Client: An asparagine on a loop of the bacterial protein MmcQ sits where both chains of my antibody Fv meet the target.

The target sequence is: MNQREMLLTYAAGQYGTSPEYLWKNFPSYAVLRHNNMRAKWYALIANVPKMKLGLKEAGNVEIANFKCIPELIGALRQDKNILPAYHMNKEHWITVVLDNNFPDDELCRLMEESYRLTE

The starting Fv is: VH: QVQLVQSGAEVKKPGSSVKVSCKASGGSVNKYPLSWVRQAPGQGLEYLGEVFIKFGIPNYNKKFKGRVTITADKSTSTAYMELSSLRSEDTAVYYCARLPRPGPRQQKLPHYWGQGTMVTVSS VL: DVVMTQSPLSLPVTLGQPASISCRSSQSLLYYNGDNGLNWFQQRPGQSPRRLIYKASNRDSGVPDRFSGSGSGTDFTLKISRVEAEDVGVYYCMQDLQFPRTFGQGTKLEIK

Folding the sequences together gives this model.
């Protein structure tokens, strides 16, 4: 099971949410949002060019965006898999590269924190 | 078909702890969290928390934070709920359950409940 | 936490007569698509709870059609069109929108 599939399975079971694919031109972009009327996004999972993330390698990579407490973002970005948010407010969000090297349990913890922050 | 089998009844003294087990078998039990719900005699249902057995990640009701520990053993498909510093008001039937949330765009999913475990706290 | 308030807490009913149970939440249970994260459970004496209704108005598998749910937002109702002896037990509403899940206090349905 790849990490996209793991996160979607966890979100379905834990939060009762299914991914939304809002852009026909970007079919890999999966939005996870709350079921309530505020319907805030708590995660975005996408396949993006590595160059768009500031990486020097060719090709694409899977990413996940999560909301974070701003005070923690600097410390979190010490991890090589954690980058400045792609397409999101960099003061409140992070991007995690889903390359199977970042621990699955830490991914779920980051998503759980994002869910709580976007309630 | 999912089955949830809980450990037997317990009698405990105030100040001690209790650990209730819930063995899950069948179907897609690992795709959804296993919940813990209690019911004091003559009272209603109260949600304690949940754990994803496959990932070992618990989520706690803040009311019980610091006293309840929910864990899982993936190899045996068993979840555990441990309640410490027991008081007489912790006397209750403790249920484990699989209670998937059917979100706005999800189909209904069946609920399964364990048989319940009576925990009695008395001197 | 979302507070769920049921009324009545005790409901004596004559066999064959209708019964109605109210549930009110301290905040809206609406999903963004107009569905509601509200469930009804039945607990017969000595048994584990059983879901009757999900998303406020949908009967679970094997639930008789004399049970129906209605309501939206913060006010919900469970109705039994003709009470039968097997309906004795305690009925709970539960919200499914926000963690932790929270239950109403329960409504004890008795014959007579």
């Amino acid at each position: 099971m790849n990490q996209r599939e793991m996160l979607l399975t966890y979100a379905a079971g834990q939060y009762g949410t299914s991914p939304e694919y809002l852009w026909k031109n970007f079919p890999s972009y999966a939005v996870l949002r709350h079921n309530n009327m505020r319907a805030k996004w708590y995660a975005l999972i996408a396949n993006v060019p590595k160059m768009k993330l500031g990486l020097k390698e060719a090709g694409n990579v899977e990413i996940a965006n999560f909301k974070c407490i701003p005070e923690l973002i600097g410390a979190l970005r010490q991890d090589k898999n954690i980058l400045p948010a792609y397409h999101m407010n960099k003061e409140h969000w992070i991007t995690v590269v889903l390359d199977n090297n970042f621990p699955d349990d830490e991914l779920c913890r980051l998503m759980e924190e994002s869910y709580r922050l976007t309630e | 078909q999912v089955q949830l089998v809980q450990s037997g009844a317990e009698v405990k003294k105030p100040g001690s702890s209790v650990k209730v087990s819930c063995k899950a078998s069948g179907g897609s039990v690992n795709k959804y969290p296993l919940s813990w719900v209690r019911q004091a005699p003559g009272q209603g249902l109260e949600y304690l928390g949940e754990v994803f057995i496959k990932f070992g990640i618990p989520n706690y009701n803040k009311k019980f934070k610091g006293r309840v520990t929910i864990t899982a053993d993936k190899s045996t498909s068993t979840a555990y709920m441990e309640l410490s510093s027991l008081r007489s008001e912790d006397t209750a039937v403790y249920y484990c359950a699989r209670l998937p949330r059917p979100g706005p765009r999800q189909q209904k999913l069946p609920h399964y409940w364990g048989q319940g475990t009576m925990v009695t706290v008395s001197s | 936490d979302v507070v769920m308030t049921q009324s009545p807490l005790s409901l004596p009913v004559t066999l064959g007569q209708p019964a109605s149970i109210s549930c009110r939440s301290s905040q809206s249970l609406l999903y963004y698509n107009g569905d509601n994260g509200l469930n009804w459970f039945q607990q017969r004496p000595g048994q584990s709870p059983r879901r009757l209704i999900y998303k406020a108005s949908n009967r679970d598998s094997g639930v008789p059609d004399r049970f129906s749910g209605s309501g939206s937002g913060t006010d919900f109702t469970l109705k039994i069109s003709r009470v039968e002896a097997e309906d004795v037990g305690v009925y709970y509403c539960m919200q499914d929108l926000q963690f932790p899940r929270t239950f109403g206090q329960g409504t004890k349905l008795e014959i007579k």

How does the antibody sit?

Consultant: These structures and outcomes all come from computation, so experiments might tell a different story. Numbering is sequential along each chain; HC and LC mark heavy- and light-chain residues, and unmarked residues belong to MmcQ.

Your asparagine is Asn35, whose loop lies against LC Leu30, LC Tyr31 and LC Tyr32. Nearby, Glu20 forms a hydrogen bond with LC Tyr32 and a salt bridge with HC Arg105. CDR-H2 covers a helical surface that includes Met6, Tyr10, Gln14 and Cys108.

Client: What does HC p.Gly103Ser do in CDR-H3?

Consultant: Predicted affinity falls, so the start remains the baseline. The glycine only grazes Gly16 and Asn35, and the mutant has no reliable pose. Glycine allows backbone shapes that other residues resist, which may matter in this loop.

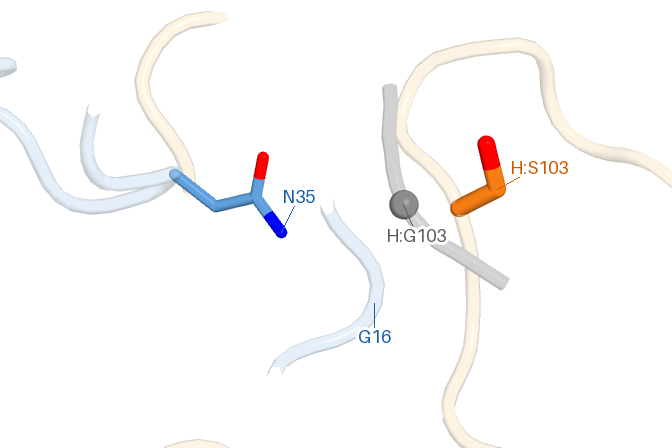
HC p.Gly103Ser is shown with the old residue in gray, the new one in orange, and target Gly16 and Asn35 in blue. Throughout, dashed lines are the polar contacts of just the one model drawn; the description keeps to bonds found in a majority of the models.

Client: And HC p.Gly103Ser together with HC p.Phe52Ile in CDR-H2?

Consultant: Predicted affinity is about unchanged, and the baseline stays. HC Phe52 rests against Tyr10 and Gln14, whereas isoleucine meets Gly13 and Gln14. The serine settles against Gly16, while HC Pro104 loses Asn35 and HC Arg105 loses Glu20. Serine is therefore tolerated in this combination, though the contacts don't show why.

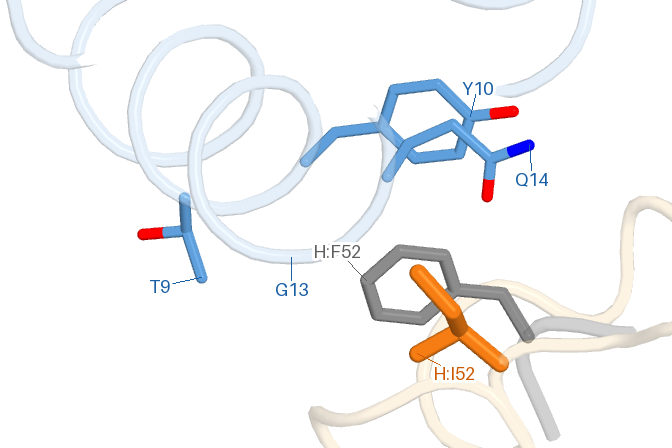
HC p.Phe52Ile is shown with target Thr9, Tyr10, Gly13 and Gln14.

Client: What about HC p.Arg105Leu in CDR-H3?

Consultant: It is expected to hurt and is not kept. Arginine lies against Glu20 and pairs with its negative charge, which leucine cannot do. Losing that salt bridge is a plausible cause, but the mutant's placement is uncertain, and the preceding double mutant loses the same bridge at no net cost.

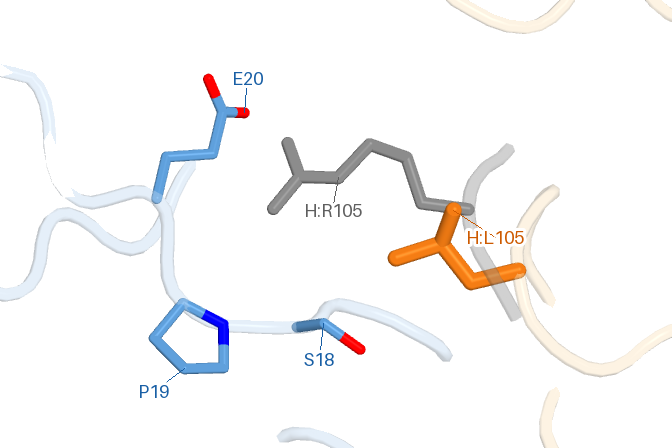
HC p.Arg105Leu appears beside target Ser18, Pro19 and Glu20.

Client: How do LC p.Leu30His and LC p.Tyr31Val fare together in CDR-L1?

Consultant: They come out behind in the prediction, and both are dropped. In the baseline, LC Leu30 makes a nonpolar contact with Met37, and LC Tyr31 lies against Asn35. The mutant cannot be placed with confidence. A more polar histidine and a shorter valine may cover this loop less well, but their effects can't be separated.

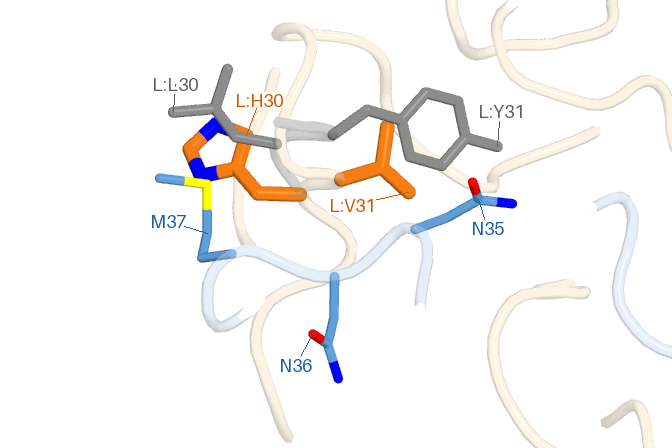
LC p.Leu30His and LC p.Tyr31Val are shown with target Asn35, Asn36 and Met37.

Client: Back in CDR-H3, what happens with HC p.Gly103His?

Consultant: It is predicted to diminish binding, so glycine stays. The light touch on Gly16 and Asn35 gives way to an uncertain pose. Since serine alone also loses ground, I infer that this loop prefers glycine's small size or flexibility when its surroundings are unchanged.

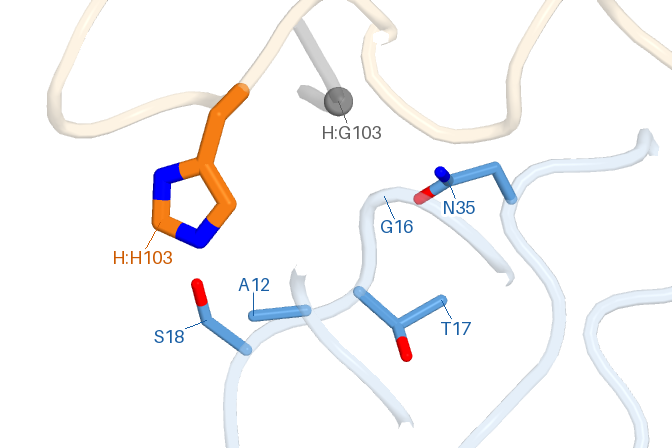
HC p.Gly103His is drawn with target Ala12, Gly16, Thr17, Ser18 and Asn35.

Client: What does LC p.Tyr32Arg do in CDR-L1?

Consultant: Predicted affinity rises sharply, and this mutant becomes the baseline. Tyrosine hydrogen-bonds to Glu20, lies against Arg33, Asn35 and Ala39, and makes a backbone-to-backbone hydrogen bond with Asn35. Arginine keeps that packing and backbone bond, forms a salt bridge with Glu20, reaches Met37 and hydrogen-bonds to the His34 backbone.

Meanwhile, HC Arg105 gives up Glu20 and HC Gln106 leaves Gly16. The new arginine also sits near the like charge of Arg33. Apparently a long side chain that follows the loop and offers Glu20 a positive tip outweighs those costs.

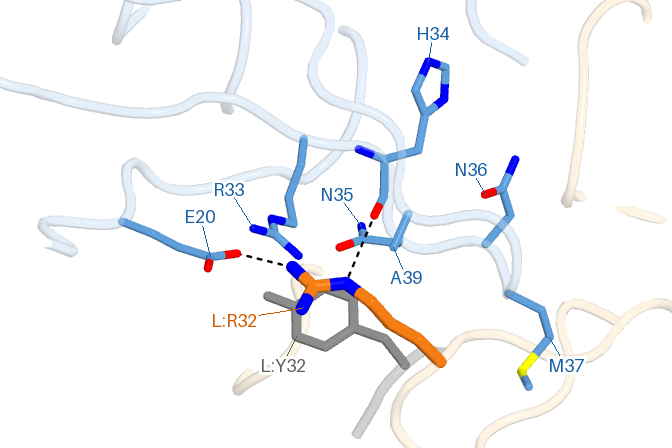
LC p.Tyr32Arg is shown with target Glu20, Arg33, His34, Asn35, Asn36, Met37 and Ala39.

Client: And HC p.Phe55Tyr in CDR-H2?

Consultant: That is expected to reduce affinity, so phenylalanine remains. It nestles against Met6, Thr9 and Tyr10, while tyrosine keeps Met6 and Tyr10 but trades Thr9 for Cys108. The added hydroxyl may shift the ring, or be costly to bury on this largely nonpolar patch.

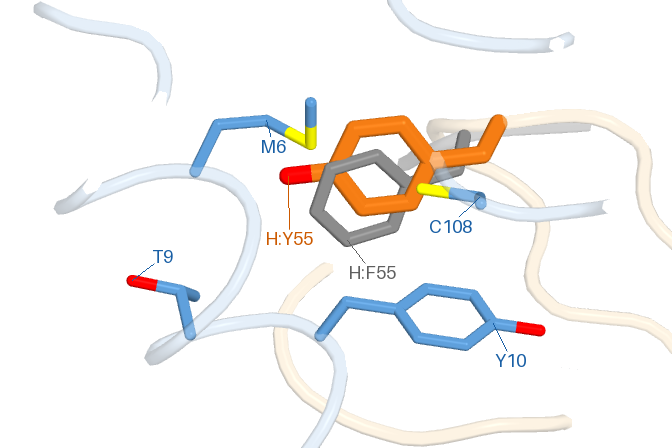
HC p.Phe55Tyr appears with target Met6, Thr9, Tyr10 and Cys108.

Client: What about its neighbor, with HC p.Lys54Trp?

Consultant: The mutant comes out behind in the prediction and is set aside. Lysine only brushes Met1 and Thr9, and tryptophan finds no lasting contact. LC Arg32 gains Asn36, but HC Phe55 loses Thr9. The bulky ring may disturb its neighbor while adding nothing itself.

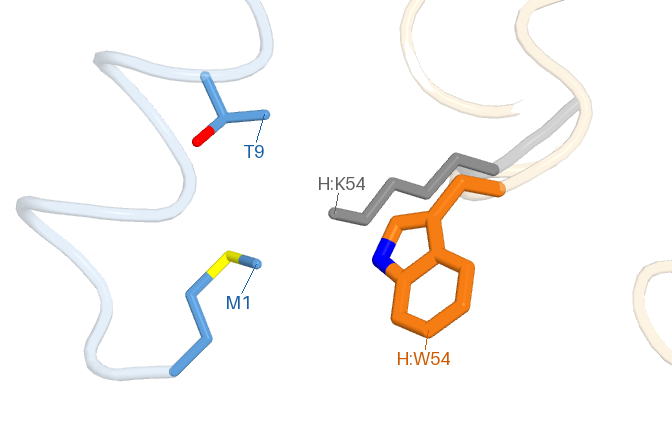
HC p.Lys54Trp is shown with target Met1 and Thr9.

Client: How does HC p.Arg101Leu fare in CDR-H3?

Consultant: Predicted affinity falls, and the baseline holds. Here arginine lightly touches Gln14, Tyr15 and Gly16, while leucine just skims Gly13. Such faint contacts explain little. In the starting design, however, this arginine hydrogen-bonds to the Gln14 backbone, so a long hydrogen-bond donor may suit the end of that helix.

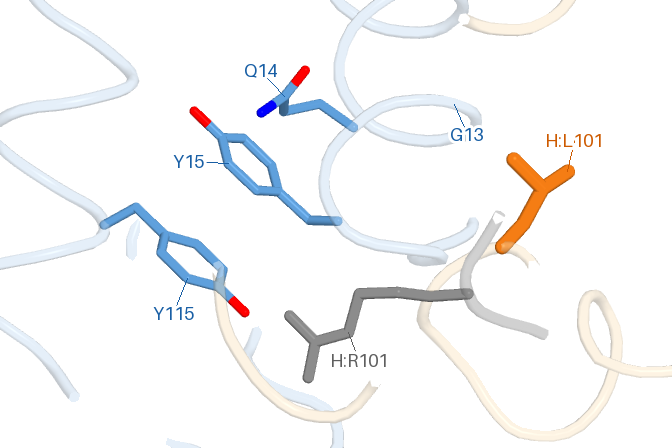
HC p.Arg101Leu is drawn with target Gly13, Gln14, Tyr15 and Tyr115.

Client: And HC p.Ile57Val in CDR-H2?

Consultant: It is predicted to boost binding and joins LC Arg32 in the baseline. Isoleucine contacts Tyr10, Asp105 and Cys108; valine, one carbon smaller, keeps only Tyr10. HC Phe55 now reaches Cys108, and LC Arg32 gains Asn36. Trimming the side chain may let the nearby ring settle, or take nonpolar bulk away from charged Asp105.

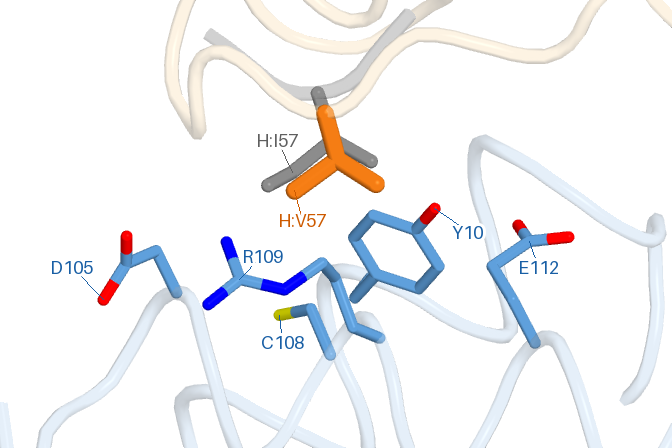
HC p.Ile57Val is shown with target Tyr10, Asp105, Cys108, Arg109 and Glu112.

Client: What if HC p.Pro102Ala in CDR-H3 comes with LC p.Tyr31Ala in CDR-L1?

Consultant: Predicted affinity falls steeply, and neither is carried forward. The proline only grazes Tyr15, Gly16 and Asn35, while the tyrosine rests on Asn35. No dependable pose emerges for the mutant. The alanines remove both a backbone restraint and an aromatic surface, and either loss could be responsible.

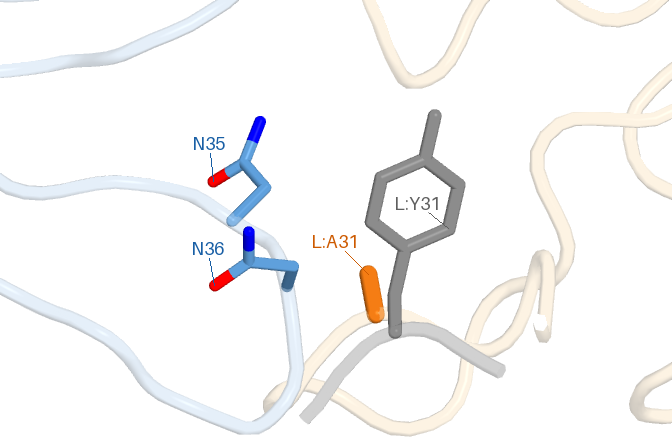
LC p.Tyr31Ala appears with target Asn35 and Asn36.

Client: In those same loops, what about HC p.Gly103Asp with LC p.Arg32Gly?

Consultant: The pair is expected to hurt badly, so the baseline stands. Arginine's salt bridge to Glu20, its hydrogen bonds to the His34 and Asn35 backbone, and its packing along that loop all disappear. The antibody adopts a different pose, with LC Gly32 barely reaching Tyr21 and HC Asp103 brushing Arg4 and Tyr21. Losing arginine probably matters, but replacing HC Gly103 may contribute too.

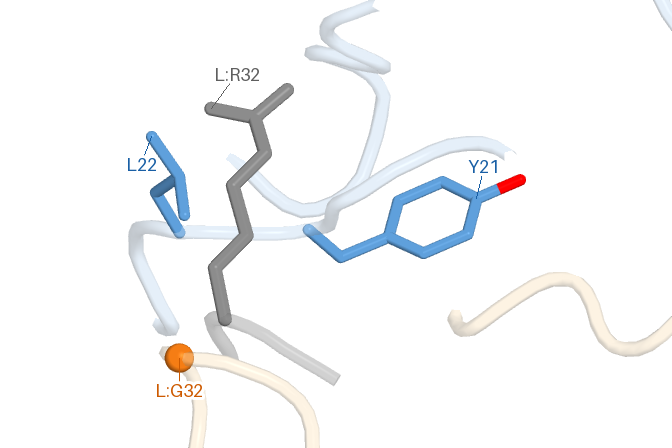
LC p.Arg32Gly is shown with target Tyr21 and Leu22, with the old binder laid onto the new pose.

Client: How about HC p.Phe55Ser in CDR-H2 with HC p.Pro102Trp in CDR-H3?

Consultant: This mutant comes out far behind in the prediction and is discarded. In the baseline, phenylalanine covers Met6, Tyr10 and Cys108, and proline skims Tyr15, Gly16 and Asn35. The mutant has no trustworthy placement. Small, polar serine may leave the helical patch uncovered, tryptophan may crowd or reshape CDR-H3, or both.

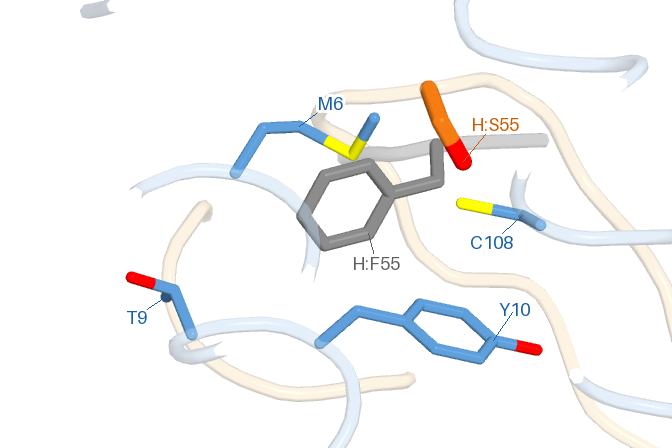
HC p.Phe55Ser is drawn with target Met6, Thr9, Tyr10 and Cys108.

Client: And HC p.Val29Ala in CDR-H1 with HC p.Pro104Val in CDR-H3?

Consultant: Together they are expected to enhance affinity, and both enter the baseline. HC position 29 has no stable target contact before or after. HC Pro104 grazes Gly16, and its replacement makes no persistent contact, although HC Gln106 regains Gly16. An indirect change in loop shape is possible, but the contacts leave the gain largely unexplained, and neither mutation can take the credit alone.

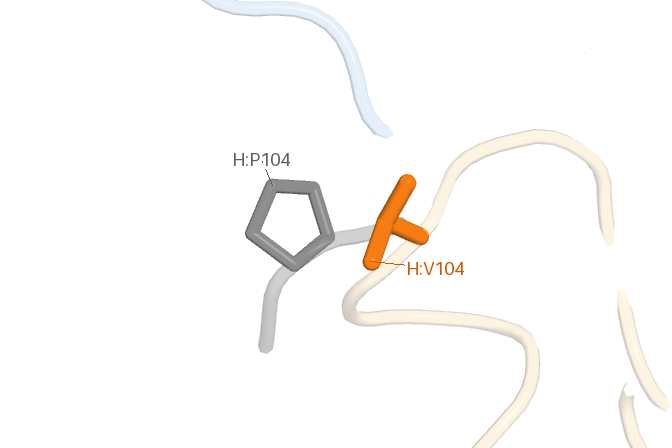
HC p.Pro104Val is shown with the old binder laid onto the new pose and no target residue close enough to draw.

Client: Which design is best overall?

Consultant: The one carrying LC p.Tyr32Arg, HC p.Ile57Val, HC p.Val29Ala and HC p.Pro104Val. Its predicted affinity is far above the starting design's, and its interface is modelled with confidence.

Its sequence is: VH: QVQLVQSGAEVKKPGSSVKVSCKASGGSANKYPLSWVRQAPGQGLEYLGEVFIKFGVPNYNKKFKGRVTITADKSTSTAYMELSSLRSEDTAVYYCARLPRPGVRQQKLPHYWGQGTMVTVSS VL: DVVMTQSPLSLPVTLGQPASISCRSSQSLLYRNGDNGLNWFQQRPGQSPRRLIYKASNRDSGVPDRFSGSGSGTDFTLKISRVEAEDVGVYYCMQDLQFPRTFGQGTKLEIK

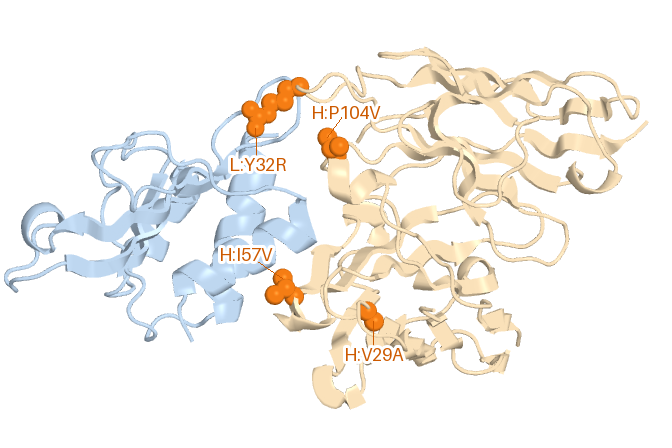
The whole final complex shows MmcQ in pale blue and the antibody in pale orange, with side chains that differ from the start as orange spheres.

Client: So what does MmcQ want from a binder?

Consultant: The predictions most clearly favor arginine at LC 32, pairing with Glu20 and hydrogen-bonding to the His34 and Asn35 backbone. Beside it, they favor keeping nonpolar LC Leu30 on Met37 and aromatic LC Tyr31 on Asn35, though that evidence comes from double mutants.

On the helices, they favor phenylalanine at HC 55 over Met6 and Tyr10, with a compact valine at HC 57. Polar contacts complete the final model: HC Glu50 and HC Arg101 hydrogen-bond to Gln14, HC Asn59 to Glu112 and Arg116, and HC Gln106 to the Ala12 and Gly13 backbone. Of these, only HC Arg101 is probed by a mutation.

The predictions disfavor leucine in place of HC Arg101 or HC Arg105, tyrosine at HC 55, tryptophan at HC 54, and serine or histidine alone at HC 103. They also suggest caution with HC Pro102, since both double mutants that replace it fall far behind.